The target is a DUF523 domain-containing protein from Frisingicoccus sp., possibly a single domain of it: MKVLVSACLMGRNCKYNGGNNRNAAVLDFVKDKDVVEICPEMLSGLGAPRKSVELVQGCVRSRDGADFTREFQEGVRRAMERIRGEKIDLAVLQSRSPSCGVRQIYDGTFGKRLIDGQGLFARALSEAGIPLMDAAEVPCAGEENPL

The starting design is a 77-residue minibinder: GKLSKAEKKLRKRQFKIAAEVAQSFIKRQEKKLSKKKVKKLKKAIKKMLKKAEKEGLDAQEAIRFIIREFKKFIKRQ

The binder meets the target with its first and third helices. At the center, binder V21, F25, I63, I67 and F70 cover a nonpolar patch formed by target F29, L90, M133 and P139. Around it lie the target's acidic D28, D32, D89 and E137, its basic K33 and R103, and exposed backbone available for hydrogen bonds.

All structures here are models, and each verdict on binding is computed rather than measured. Every trial mutates the working design, meaning the best binder so far, and is compared with it.

## Trial 1: I17L and V21F

The predicted outcome for I17L with V21F is a large loss of binding. Binder I17 rests against target D89, and V21 against target F29 and L90. The variant has no reliable placement, so its contacts are unknown. A phenyl ring may be too bulky for the valine's space, though the leucine could also contribute.

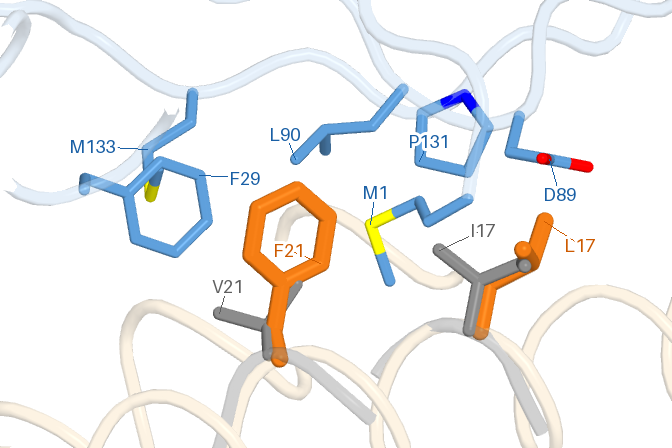
V21F and I17L overlaid on the earlier pose near target F29, D89 and L90, with old side chains gray, new ones orange and target residues blue. Here and below, any dashes link polar atoms that lie close in one sampled model; the discussion ignores those that don't recur across predictions.

## Trial 2: Q14I and S24A

For the Q14I, S24A variant, predicted binding weakens. Binder Q14 hydrogen-bonds to the backbone of target G129 and touches P131, whereas isoleucine makes no lasting contact. Alanine at 24 still meets target F29 but lacks the hydroxyl that bonds to target K33. Either lost hydrogen bond could matter, and the starting design stays.

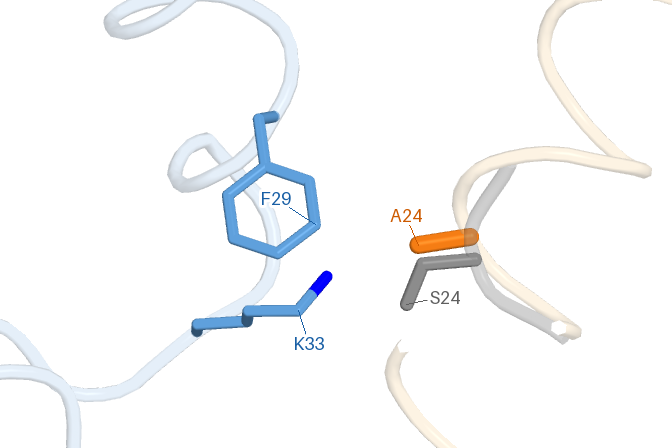
S24A beside target F29 and K33.

## Trial 3: E20D and F70K

Next come E20D and F70K, and predicted affinity is much worse. Binder E20 lies against target M1, and F70 against target P139. The variant cannot be positioned with confidence. Aromatic rings sit well against proline, so trading one for a charged lysine is a plausible cause, but the shorter acid at 20 cannot be excluded.

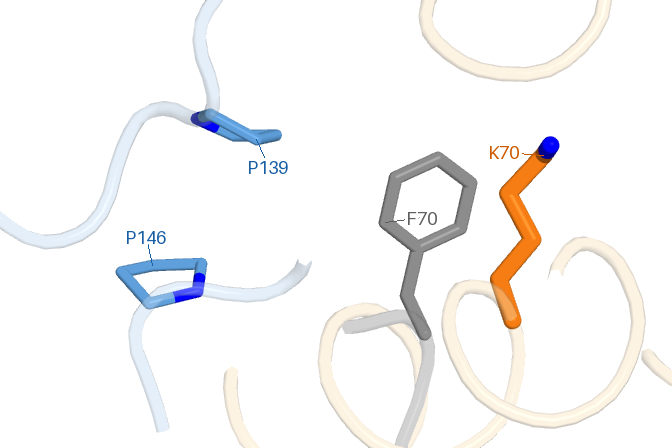
F70K near target P139 and P146.

## Trial 4: V21I and F70L

Here V21I and F70L are examined, and modelled binding is greatly diminished. Isoleucine keeps the valine's contacts with target F29 and L90, but leucine fails to hold target P139. Binder F25 also leaves target F29, and binder K32 leaves target G142. Even nonpolar substitutions can apparently disturb this patch when their shapes differ.

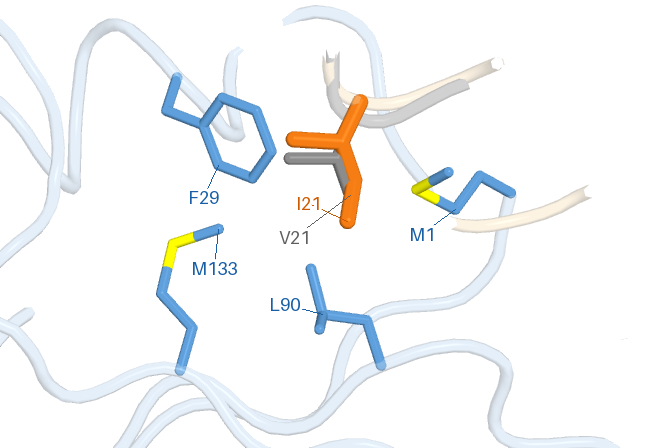
V21I among target M1, F29, L90 and M133.

## Trial 5: K32R and I67R

The thing to know about K32R with I67R is that it sharply weakens the predicted interaction. Binder 32 loses its backbone hydrogen bond and contact with target G142. Arginine at 67 bonds to the backbone of target E137 but gives up the isoleucine's contact with M133. The binder shifts, breaking the hydrogen bonds from its Q14 and K71.

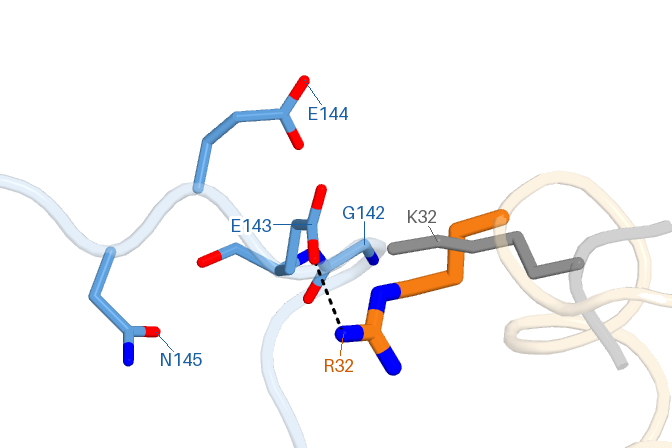
K32R beside target G142 through N145.

## Trial 6: K32R and I74M

With K32R and I74M, the binder is predicted to perform like the working design. Arginine still touches target G142 and moves its hydrogen bond to the backbone of A141, while methionine drops the isoleucine's contact with target N145. Neither is adopted. Since K32R is tolerated here, I67R is the likelier culprit in trial 5.

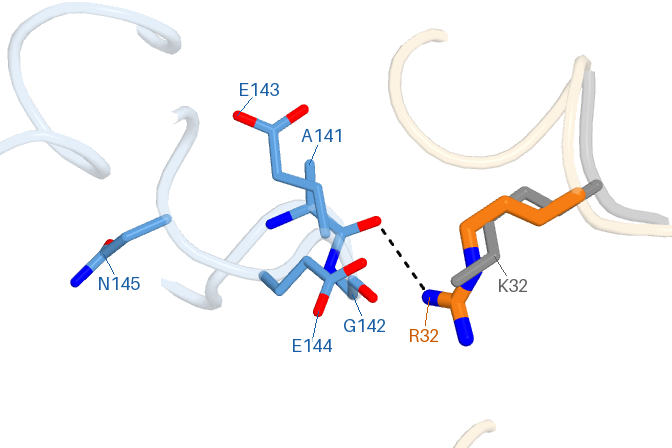
K32R alongside target A141 through N145.

## Trial 7: I17E and R28I

The computed outcome for I17E with R28I is a loss. Glutamate at 17 touches target M1 and D89, placing one negative charge near another. Binder R28 forms salt bridges with target D28 and D32 and bonds to nearby backbone; isoleucine exchanges these for nonpolar contacts with target F29, P139 and A141. Repulsion and lost polar contacts are both possible explanations.

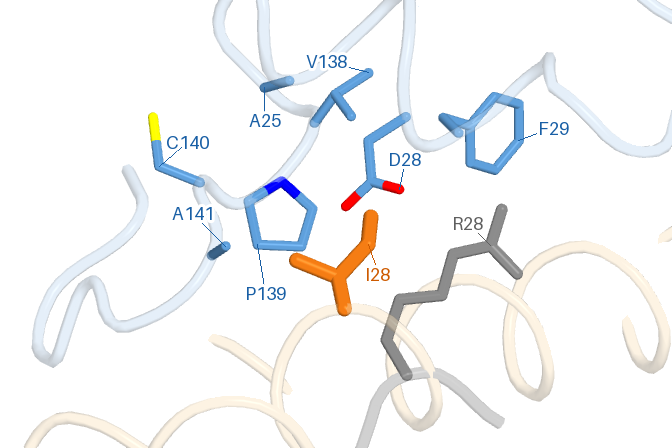
R28I near target D28, F29, P139 and A141.

## Trial 8: V21Y and R28H

For the V21Y, R28H variant, predicted binding falls steeply. No dependable pose emerges. Tyrosine puts a large ring where valine meets target F29 and L90, echoing trial 1. Histidine, shorter than arginine and mostly neutral, is unlikely to maintain the salt bridges to target D28 and D32.

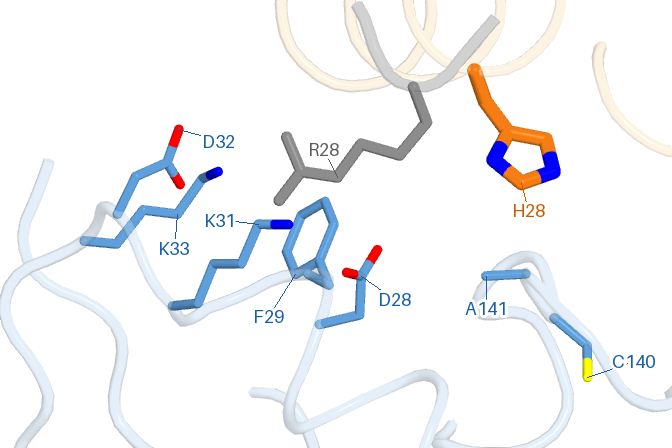
R28H near target D28, F29, D32 and K33.

## Trial 9: F25L and F70W

Now F25L and F70W go in, and predicted affinity worsens. Both new side chains still touch target P139, but leucine loses the phenylalanine's contact with target F29. Binder K71 also loses its bond to the backbone of target E137. The smaller residue may cover too little, or the larger one may displace its neighbors.

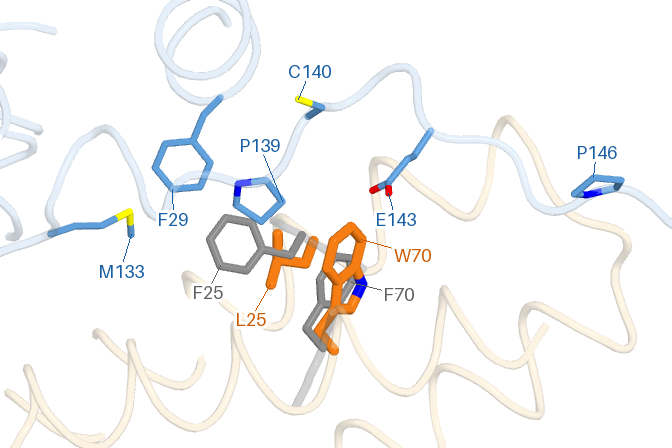
F25L and F70W around target F29, M133 and P139.

## Trial 10: Q14D and Q29A

Here Q14D and Q29A are examined, and modelled binding is enhanced. Neither new residue holds the target: position 14 gives up target G129 and P131, and position 29 its faint touch on G142. The binder shifts so that its I17 reaches target M1 and its K31 pairs with target D28, although near the target's own K31. Binder V21 leaves target L90, and binder K32 leaves G142.

The benefit may lie in this repositioning, or in alanine's preference for helices. The Q14 hydrogen bond is evidently dispensable. Both mutations enter the working design.

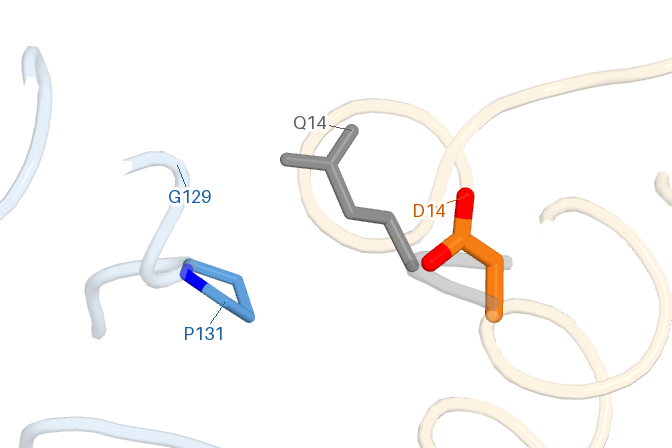
Q14D near target G129 and P131.

## Trial 11: I67S and K75R

I67S with K75R strengthens the predicted interaction. Serine gives up the isoleucine's contact with target M133, stays against E137 and hydrogen-bonds to its backbone. Position 75 has no stable contact before or after. Elsewhere, binder R13 moves from target D89 to G129 and P131, binder I17 loosens from D89, and binder E61 gains a salt bridge with target R103.

Arginine at 67 makes a bond to the same backbone in trial 5, so serine's small size may be what helps, though K75R is not tested separately. Both mutations are carried forward.

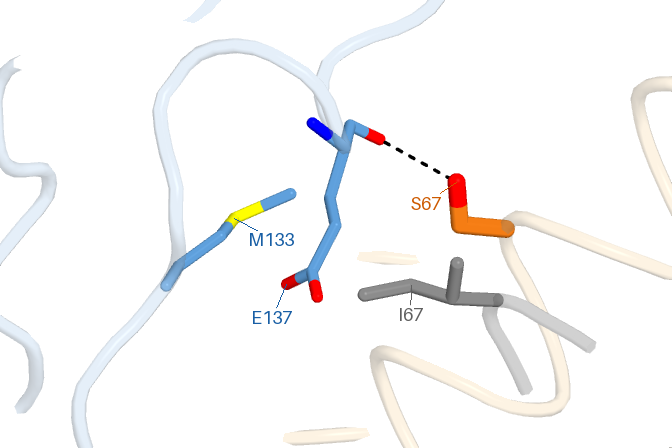
I67S beside target M133 and E137.

## Trial 12: I17K and K27R

With I17K and K27R, the binder is predicted to underperform the working design by a wide margin. Lysine touches target D89, which isoleucine only grazes, but forms no salt bridge. Arginine at 27 keeps the bridge to target D32 while approaching the positive target K33. That repulsion may hurt, as may losing the new contacts of binder R13 and E61.

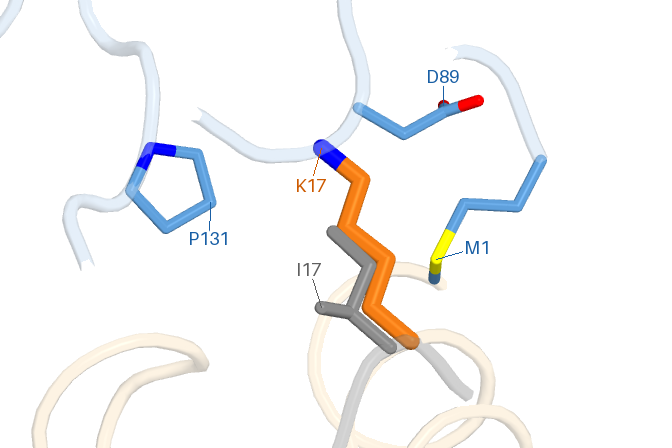
I17K near target M1, D89 and P131.

## Trial 13: R28K and K71D

The predicted outcome for R28K with K71D is a large loss. Lysine retains the charge at 28 but not the salt bridge to target D28. Binder K71, which by now bonds to the backbone of target A136 and touches P139, loses both contacts as aspartate. The binder takes a different pose, perhaps because a short acid cannot donate that bond and is unwelcome near target E137.

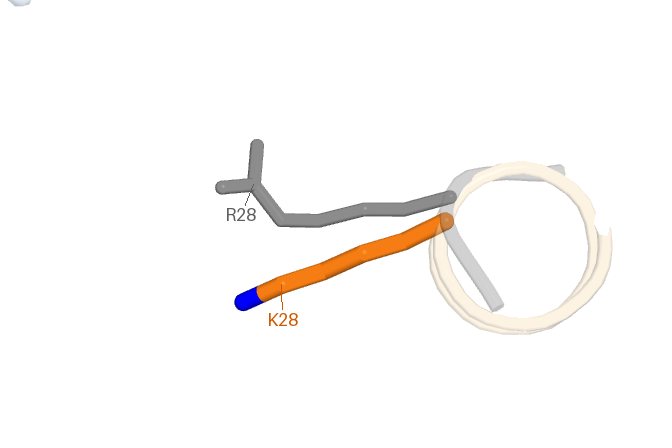
R28K with the old binder overlaid on the new pose, and no target residue close enough to draw.

## Trial 14: I63R and K71Y

For the I63R, K71Y variant, expected binding strength drops sharply. The model finds no trustworthy placement. Arginine brings a long, charged side chain to where isoleucine meets target M133, and tyrosine removes the amine that bonds to target A136. Either could unseat the third helix.

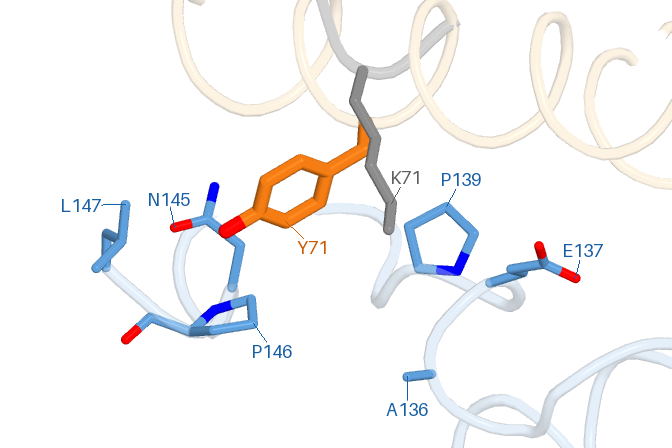
K71Y near target A136, E137 and P139.

## Trial 15: S67R and F70H

S67R and F70H follow, and predicted affinity is much worse. Arginine only brushes target A136 and E137, without the serine's hydrogen bond, and the more polar histidine ring lets go of target P139. The binder shifts, parting its S24 from target K33 and its F25 from target F29 and M133. As in trial 5, arginine may be too large for position 67.

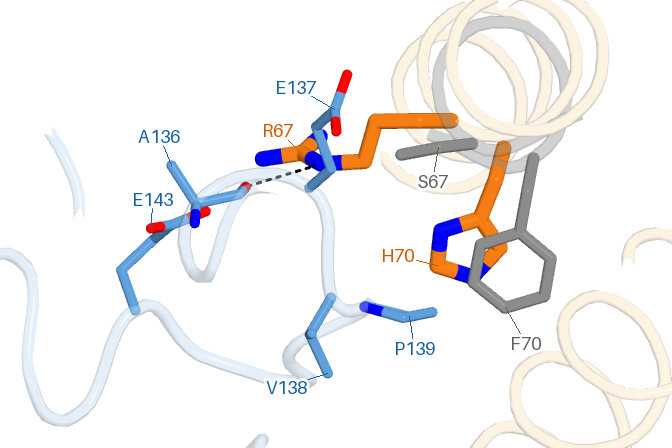
S67R and F70H near target A136, E137 and P139.

## Trial 16: R28E and I63V

Here R28E and I63V are examined, and computed binding is greatly diminished. Glutamate reverses the charge facing target D28 and makes no lasting contact. Valine, one carbon smaller than isoleucine, no longer holds target M133. The pose shifts and binder E61 loses target R103. Repulsion and a gap in the nonpolar center could both contribute.

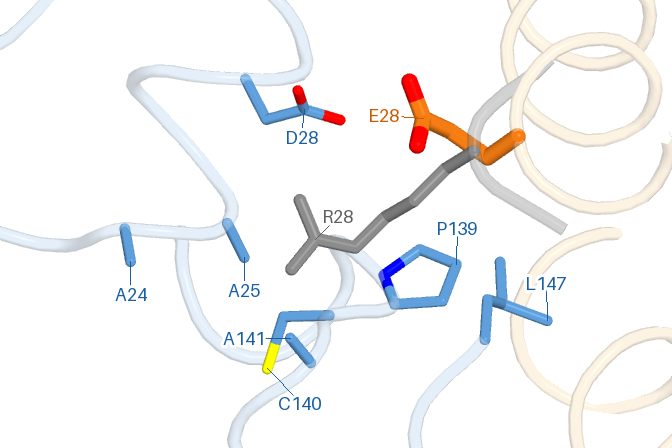
R28E near target D28, P139 and L147.

## Trial 17: I17M and R28Y

The thing to know about I17M with R28Y is that it severely weakens the predicted interaction. Methionine sits more firmly on target M1 and D89, while tyrosine leaves target D28 for P139 and C140. Binder R13 loses target P131, and binder E61 loses R103. The new contacts apparently do not make up for those displaced.

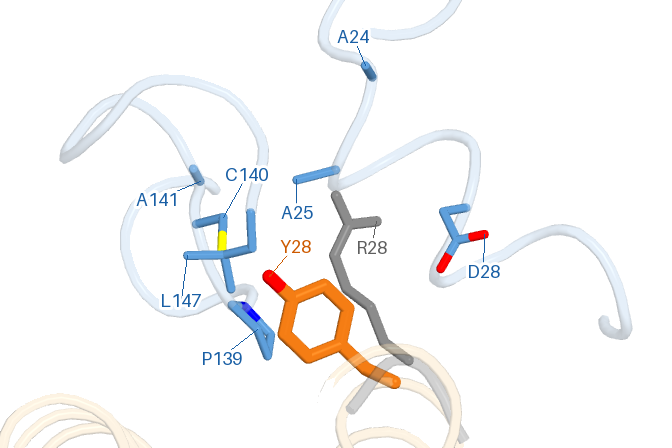
R28Y near target D28, P139 and C140.

## Trial 18: K27Q and I63L

With K27Q and I63L, the binder is predicted to fall far short of the working design. Neutral glutamine loses the salt bridge to target D32. Leucine, branched differently from isoleucine, leaves target M133 and only skims L90, P131 and L132. Binder Q60 and E61 lose their polar links to target L132 and R103, suggesting that shape at 63 helps seat this helix.

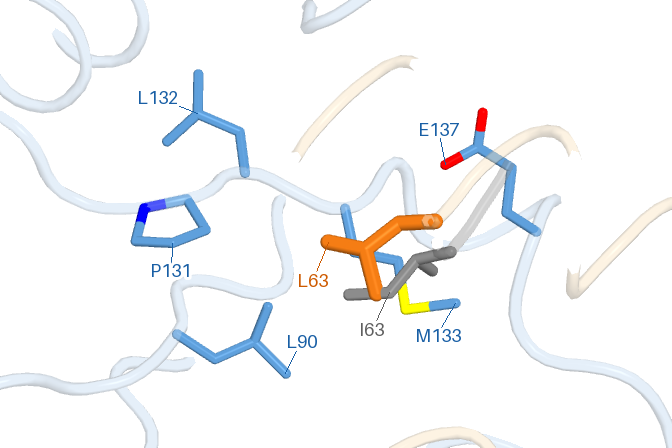
I63L among target L90, P131, L132 and M133.

## Trial 19: R28A and Q60T

The predicted outcome for R28A with Q60T is a gain. Alanine gives up the salt bridge and just grazes target D28 and L147. Threonine keeps the glutamine's contact and backbone bond with target L132, while its own backbone now bonds to target R103. Binder F70 and I74 gain target L147, although binder F25 leaves M133.

The salt bridge from 28 is therefore not essential. Alanine may leave room for the target's C-terminus that larger residues deny, or threonine may supply the gain. Both mutations are kept.

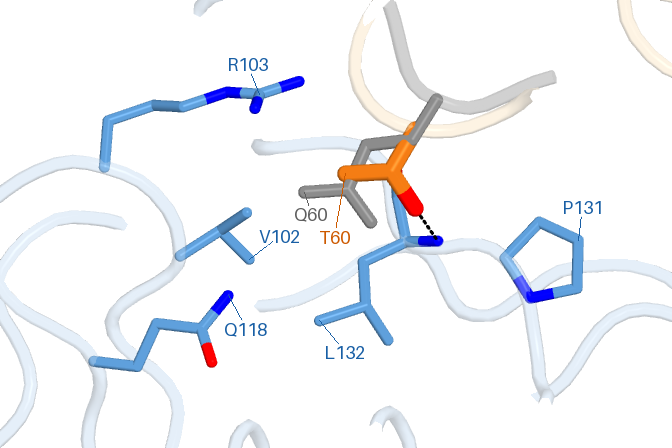
Q60T near target R103, P131 and L132.

## What the target wants

The best design overall carries Q14D, R28A, Q29A, Q60T, I67S and K75R: GKLSKAEKKLRKRDFKIAAEVAQSFIKAAEKKLSKKKVKKLKKAIKKMLKKAEKEGLDATEAIRFISREFKKFIRRQ

Its modelled interface is confident, and it is predicted to bind far better than the starting design.

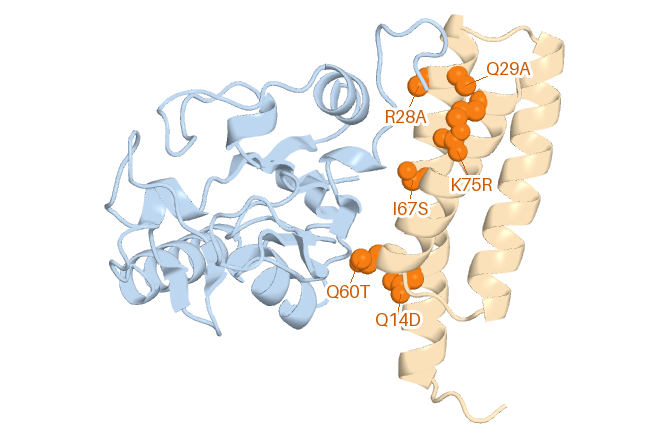
The final complex, with the target pale blue, the binder pale orange and the mutated side chains as orange spheres.

The predictions favor a closely fitted nonpolar center. Binder V21 meets target F29 and M133, F25 spans F29 and P139, I63 covers M133, and F70 lies on P139 and L147, assisted by I74. Binder I17 sits at the edge, against target D89 and P131. Every variant altering 17, 21, 25, 63 or 70 fares worse, even with conservative substitutions, although each carries a second mutation.

Around that center, the predictions favor small polar residues that bond to the target: binder S24 to K33, T60 to L132 and R103, and S67 to E137. Long basic side chains suit binder 13 and 71, which reach the backbone of target G129 and A136. Complementary charges complete the rim, with binder K27, K31 and E61 facing target D32, D28 and R103. Alanine is acceptable at binder 28 and 29.

On the binder, the predictions argue against rings at 21, arginine at 67, non-aromatic or polar replacements at 70, and acids at 17, 28 or 71, close to the target's own acids. Because mutations come in pairs, these are tendencies rather than isolated effects.